Scientist: How does a nanobody grip a surface where exposed hydrophobic groups lie among charges of both signs? The target is a domain of human Toll-like receptor 5 (TLR5).

Target sequence: YKYDAYLCFSSKDFTWVQNALLKHLDTQYSDQNRFNLCFEERDFVPGENRIANIQDAIWNSRKIVCLVSRHFLRDGWCLEAFSYAQGRCLSDLNSALIMVVVGSLSQYQLMKHQSIRGFVQKQQYLRWPEDLQDVGWFLHKLSQQI

Starting nanobody: EVQLVESGGGLVQPGGSLRLSCAASGFTFSEYFMGWFRQAPGQEREFVALITWAGGETLYSDSAKGRFTISRDNAKNTVYLQMNSLKPEDTGVYFCAAVEFMFDAEQEYDYWGQGTQVTVSS

This is the structural model for those sequences.
Amino acid sequence: YKYDAYLCFSSKDFTWVQNALLKHLDTQYSDQNRFNLCFEERDFVPGENRIANIQDAIWNSRKIVCLVSRHFLRDGWCLEAFSYAQGRCLSDLNSALIMVVVGSLSQYQLMKHQSIRGFVQKQQYLRWPEDLQDVGWFLHKLSQQI
Amino acid sequence: EVQLVESGGGLVQPGGSLRLSCAASGFTFSEYFMGWFRQAPGQEREFVALITWAGGETLYSDSAKGRFTISRDNAKNTVYLQMNSLKPEDTGVYFCAAVEFMFDAEQEYDYWGQGTQVTVSS
Repeated sequence: YKYDAYLCFSSKDFTWVQNALLKHLDTQYSDQNRFNLCFEERDFVPGENRIANIQDAIWNSRKIVCLVSRHFLRDGWCLEAFSYAQGRCLSDLNSALIMVVVGSLSQYQLMKHQSIRGFVQKQQYLRWPEDLQDVGWFLHKLSQQI
Repeated sequence: EVQLVESGGGLVQPGGSLRLSCAASGFTFSEYFMGWFRQAPGQEREFVALITWAGGETLYSDSAKGRFTISRDNAKNTVYLQMNSLKPEDTGVYFCAAVEFMFDAEQEYDYWGQGTQVTVSS
């Protein structure tokens, strides 16, 4: 695989993703970080079809991390990427799709969205912690799943 | 339109108490972390306190611990800062702030109030 993980998120969440995840996980942000990550704002090929870039990122990455926020759930491209990633997971003995819930989204609110409902029903997701003291534990747990 | 309106500031003697309120509108209040910041003249704005969406967790600056209490009432869309044992160093403009996604208590928040003046002097 070209990448350890593709990070799929709404462009509205980029500042949070950069400060919360990329600075701590991505090798291009620090040589002490563990993972070669892919995300649209840095790694998509200019002039190439957006669908082709998303498909390439999904198939060239060992893992797909979907950062599910209210913004993600309102973005048709994010939901399509989730569906493509699920199709890849069906062909893989290990789950390649990691779902992370960000923000004040209850299980009831998540269940309203058909694209993610299977993951929500199985409790197959991580949740970004409400308590800042738990951020270190979360990053360790996410790193174990990548 | 989003509005955060602080109130309850004023002049108080050292050792006194004040309760600040911040009324929020234009967004779903229960989906946001709420925080208080303050700024003294000629200084950078500094973090004072934050409270999580449902009010289950709080975090305080070192200068606020033990003297200040942040709370929220999601039914009234209001966040409070109870300030006890006030010192002259607590003088400044106090700002209410809201953010949906938290990674650092001192991050840039999504929305800010215009502030309320707190003056602690004899």

Colleague: At the start, binder residues W53, F101 and F103 cover patches around target G103 and W16, while binder E31 and E100 form salt bridges with target R70. The CDR2 loop faces the target's acidic E130 and D131. Numbering is sequential along each chain, with no antibody scheme. All structures and outcomes here are computed rather than measured, and real binding may differ.

Scientist: What does the replacement W53K do in the binder's CDR2?

Colleague: The predicted effect is strongly negative. W53 lies against target G103, S104 and E130, whereas the mutant has no reliable placement. Lysine could in principle pair with E130, but its flexible chain probably cannot stand in for a broad ring.

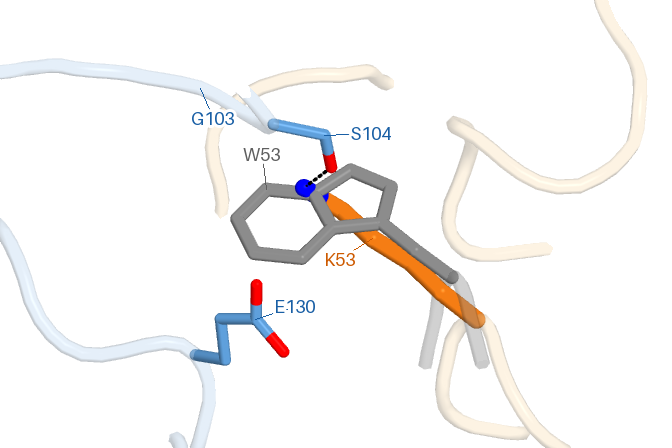
W53K beside target G103, S104 and E130, with the old side chain gray, the new one orange and target residues blue. Dashes in these pictures mark polar contacts in a single prediction; only those that persist from model to model count as bonds in the text.

Scientist: And W53H/F101W, which also changes CDR3?

Colleague: It comes out far behind the start in the prediction. F101 normally nestles among target W16, S69, H71, V102 and G103, but now no convincing complex forms. Tryptophan may be too bulky there, or histidine too polar at 53; this pair cannot separate the two.

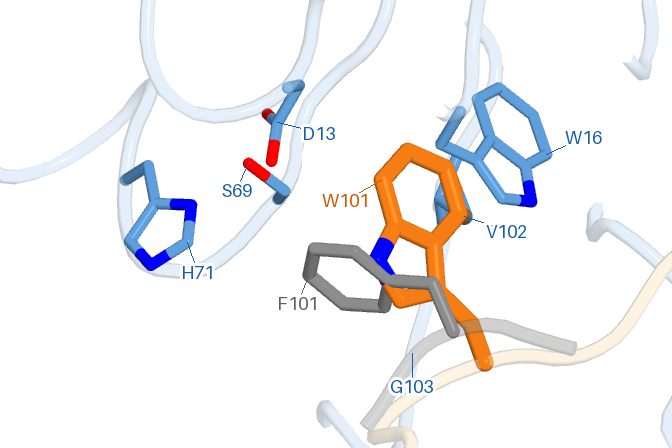
F101W among target D13, W16, S69, H71, V102 and G103.

Scientist: What about two positive charges, T52K/F101R?

Colleague: The calculation heavily disfavors them. Binder T52 starts out hydrogen-bonded to target E130, and F101 has largely nonpolar neighbors. Long, charged chains may fit those spaces poorly, though the mutant's position is too uncertain to assign contacts.

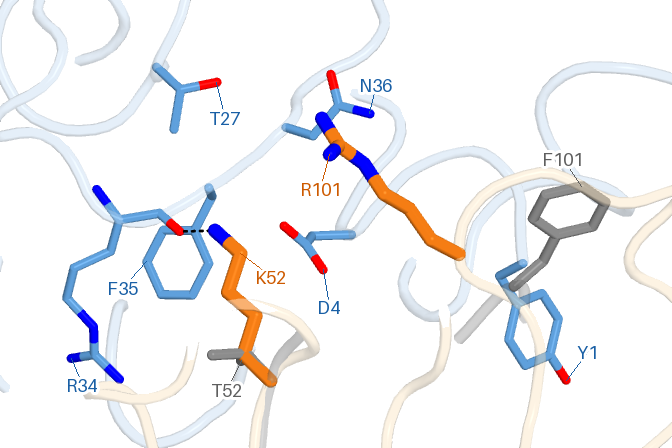
T52K/F101R with target Y1, D4, T27, R34, F35 and N36, the old binder overlaid on the new pose.

Scientist: How does W53F/F101Y fare?

Colleague: It comes out ahead in the prediction and becomes the current lead. The smaller F53 still covers target G103, S104 and E130. Y101 keeps target W16, S69, V102 and G103, though not H71. Both sites evidently accept a six-membered aromatic ring, but neither replacement can take the credit alone.

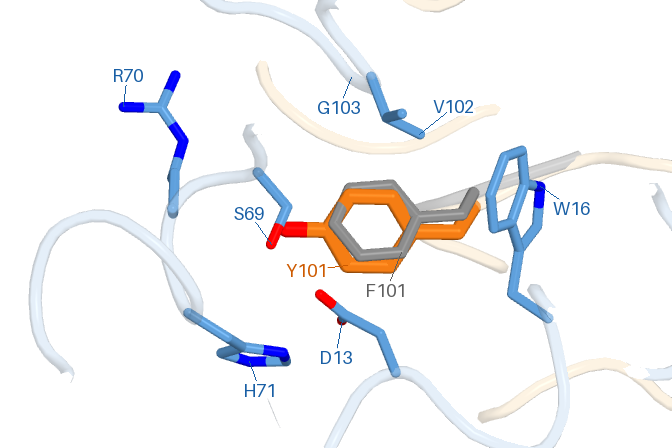
F101Y among target D13, W16, S69, R70, H71, V102 and G103.

Scientist: From there, what does Y101W do?

Colleague: It is predicted to diminish binding sharply. Tyrosine's packing around target W16 and V102 gives way to an uncertain arrangement. Since this replacement comes alone, it suggests that the fused ring is too large or awkwardly shaped for the site.

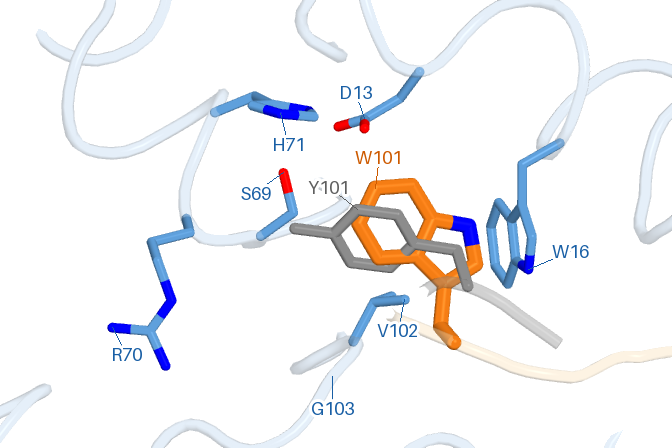
Y101W with target D13, W16, S69, R70, H71, V102 and G103.

Scientist: And E31D, in CDR1?

Colleague: The predicted effect is positive, so it joins the current lead. Aspartate preserves glutamate's packing and salt bridge with target R70 and adds a hydrogen bond to target S104. The shorter chain seems to hold its carboxylate within reach of both.

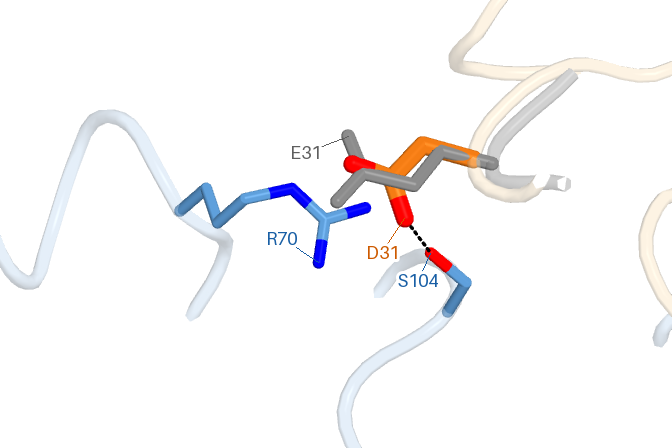
E31D beside target R70 and S104.

Scientist: What happens with F33D/A54N, across CDR1 and CDR2?

Colleague: That mutant is strongly disfavored by the calculation. In the current lead, F33 rests on target E130 and A54 just grazes it; afterward, no dependable pose emerges. Repulsion between binder D33 and that glutamate is plausible, although asparagine could contribute too.

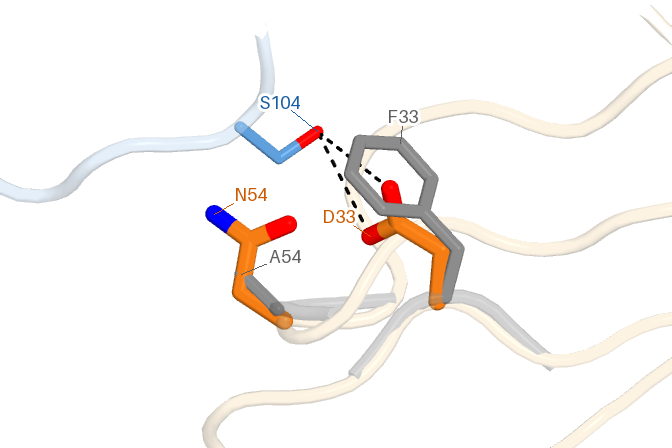
F33D/A54N with target S104, the old binder overlaid on the new pose.

Scientist: And F33H/A54S at the same positions?

Colleague: This pair is predicted to boost binding, and both replacements carry forward. H33 touches target E130 more lightly than phenylalanine does, while S54 gains hydrogen bonds to it, one involving backbone. Trading nonpolar packing for hydrogen bonding suits a carboxylate, but the separate contributions are unknown.

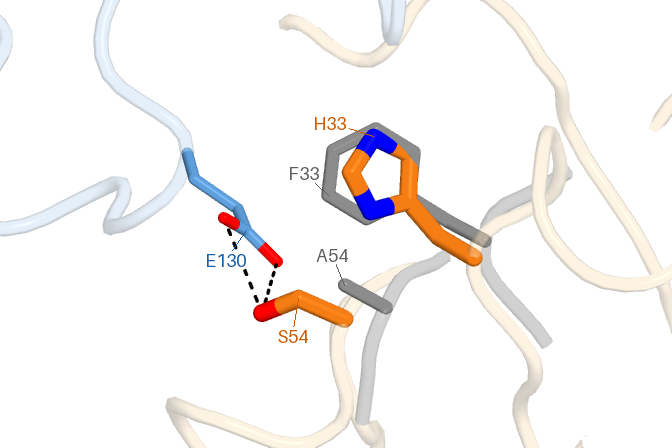
F33H/A54S beside target E130.

Scientist: What does F103I do in CDR3?

Colleague: It falls far behind in the prediction. Isoleucine meets the same target residues as phenylalanine, W16, N19 and A20, so those partners alone don't explain it. Elsewhere, binder F53 loses target G103, and binder Y101 loses target S69 and a hydrogen bond to the R70 backbone. Binder H33, L50 and Y101 gain contacts with target E130, L132 and D13, respectively. Perhaps the flat ring helps seat the whole interface.

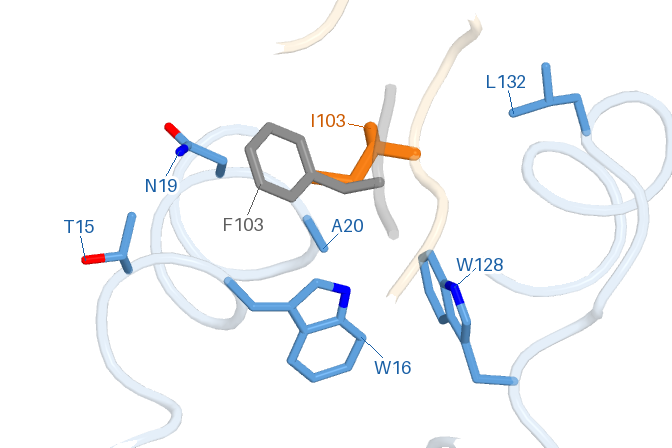
F103I among target T15, W16, N19, A20, W128 and L132.

Scientist: How about H33F/F53E?

Colleague: The predicted effect is large and negative, with no trustworthy docking. H33 only brushes target E130, but F53 covers it along with G103 and S104. Exchanging that ring for an acid next to E130 is a likely problem, though H33F may share the blame.

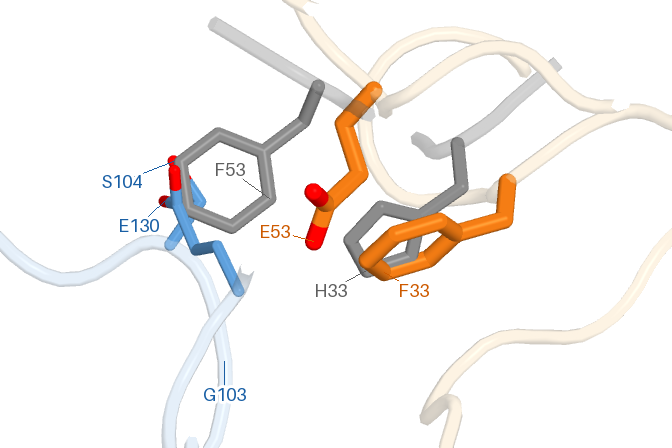
H33F/F53E beside target G103, S104 and E130.

Scientist: And H33F/D104S?

Colleague: The calculation puts it far behind the current lead. Binder H33 and D104, the latter in CDR3, make only glancing contact with target E130 and L132, respectively, yet the mutant cannot be placed reliably. Such slight contacts don't explain the loss.

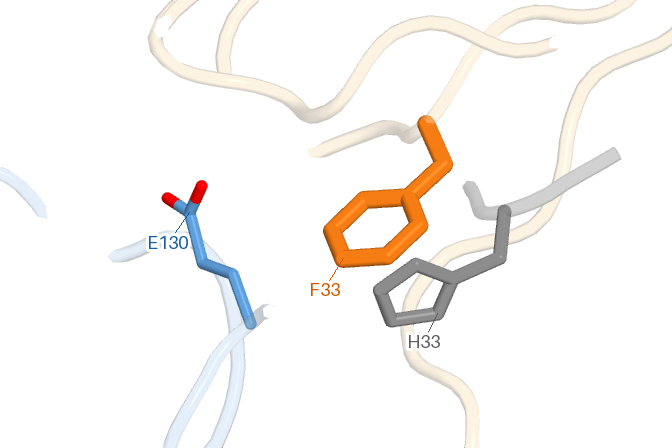
H33F beside target E130.

Scientist: What about H33F/T52D?

Colleague: It is predicted to diminish binding greatly, and its pose is unresolved. Threonine can donate a hydrogen bond to target E130, whereas aspartate would probably repel it. H33F is common to these last three mutants but never appears alone, and earlier leads accommodate F33, so its role stays open.

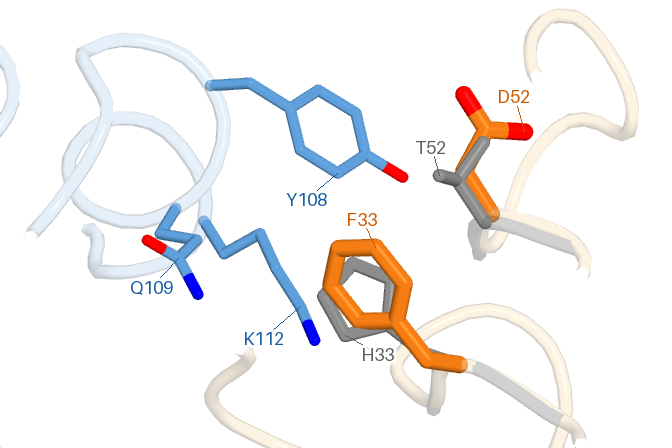
H33F/T52D with target Y108, Q109 and K112, the old binder overlaid on the new pose.

Scientist: What does E57S do in CDR2?

Colleague: It is favored by the calculation and enters the current lead. Binder E57 presses a negative charge close to target D131. Serine keeps the packing and forms a hydrogen bond with that aspartate, apparently turning a repulsion into an attraction.

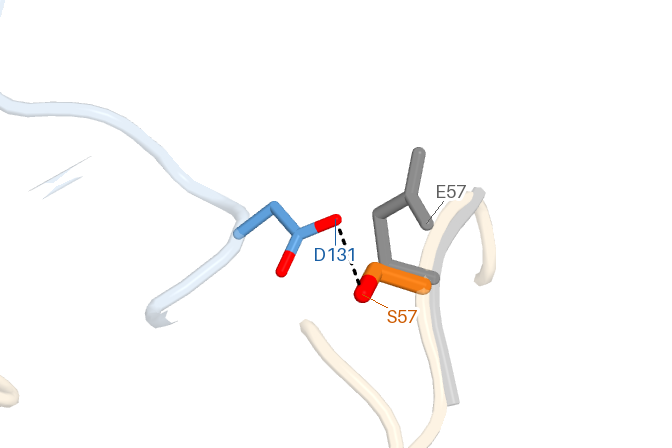
E57S beside target D131.

Scientist: And S54K/M102S, across CDR2 and CDR3?

Colleague: The prediction is strongly negative, leaving no credible complex. In the current lead, S54 hydrogen-bonds to target E130, while M102 leans on target L132 and makes backbone hydrogen bonds with W16 and W128. Lysine may crowd the first site, and serine may be too small to cover the leucine; either could matter.

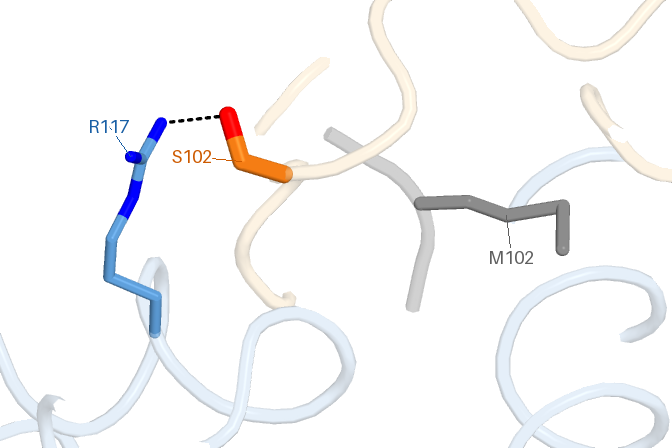
M102S with target R117, the old binder overlaid on the new pose.

Scientist: How does L59V fare, in CDR2?

Colleague: The predicted effect is about neutral, so the current lead keeps leucine. L59 only skims target L132, and valine has no consistent target contact. Binder Y101 also loses its packing against target H71. Neither contact seems decisive.

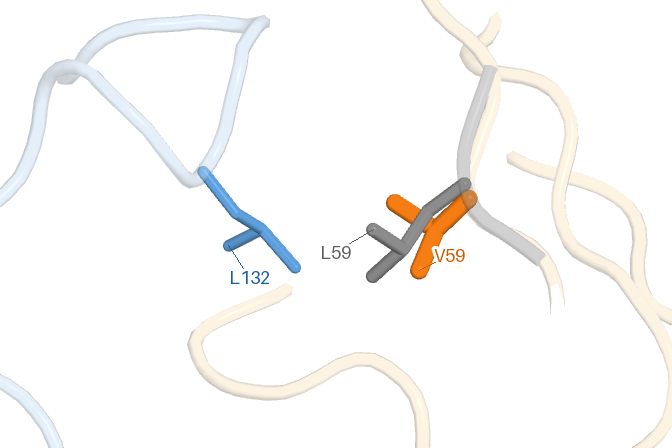
L59V beside target L132.

Scientist: Which design is best overall?

Colleague: The one carrying E31D/F33H/W53F/A54S/E57S/F101Y. It comes out far ahead of the start in the prediction, with a confidently modelled interface.

Final nanobody: EVQLVESGGGLVQPGGSLRLSCAASGFTFSDYHMGWFRQAPGQEREFVALITFSGGSTLYSDSAKGRFTISRDNAKNTVYLQMNSLKPEDTGVYFCAAVEYMFDAEQEYDYWGQGTQVTVSS

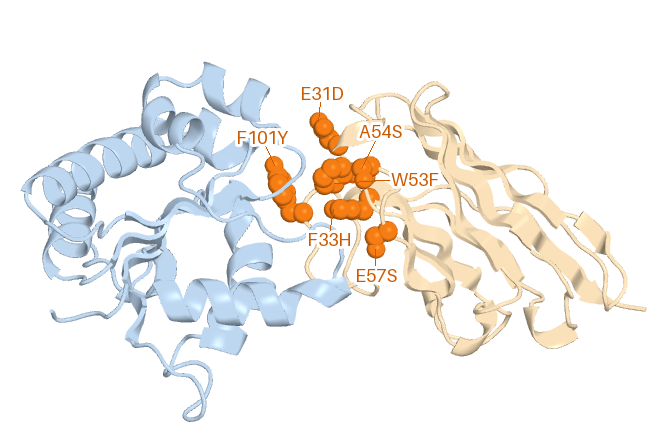
The whole final complex, target pale blue and binder pale orange, with side chains that differ from the start as orange spheres.

Scientist: So what does this target want from a binder?

Colleague: The predictions favor six-membered aromatic rings at the center. Binder F53 covers target G103 and S104, and binder F103 lies on target W16, N19 and A20. Binder Y101 fits around target W16 and V102 and hydrogen-bonds to the R70 backbone. Beside it, M102 supplies backbone hydrogen bonds and nonpolar cover for target L132.

Around that center, they favor acids at binder 31 and 100 facing target R70, with the shorter aspartate at 31. Opposite target E130 and D131, they favor small, neutral hydroxyl side chains, the binder's T52, S54 and S57. They argue against tryptophan at 101, isoleucine at 103 and lysine at 53, and against acids facing the target's acidic pair, though much of that last evidence comes from paired replacements. Opposite charge alone appears insufficient, since every mutant with a new lysine near target E130 comes out far behind.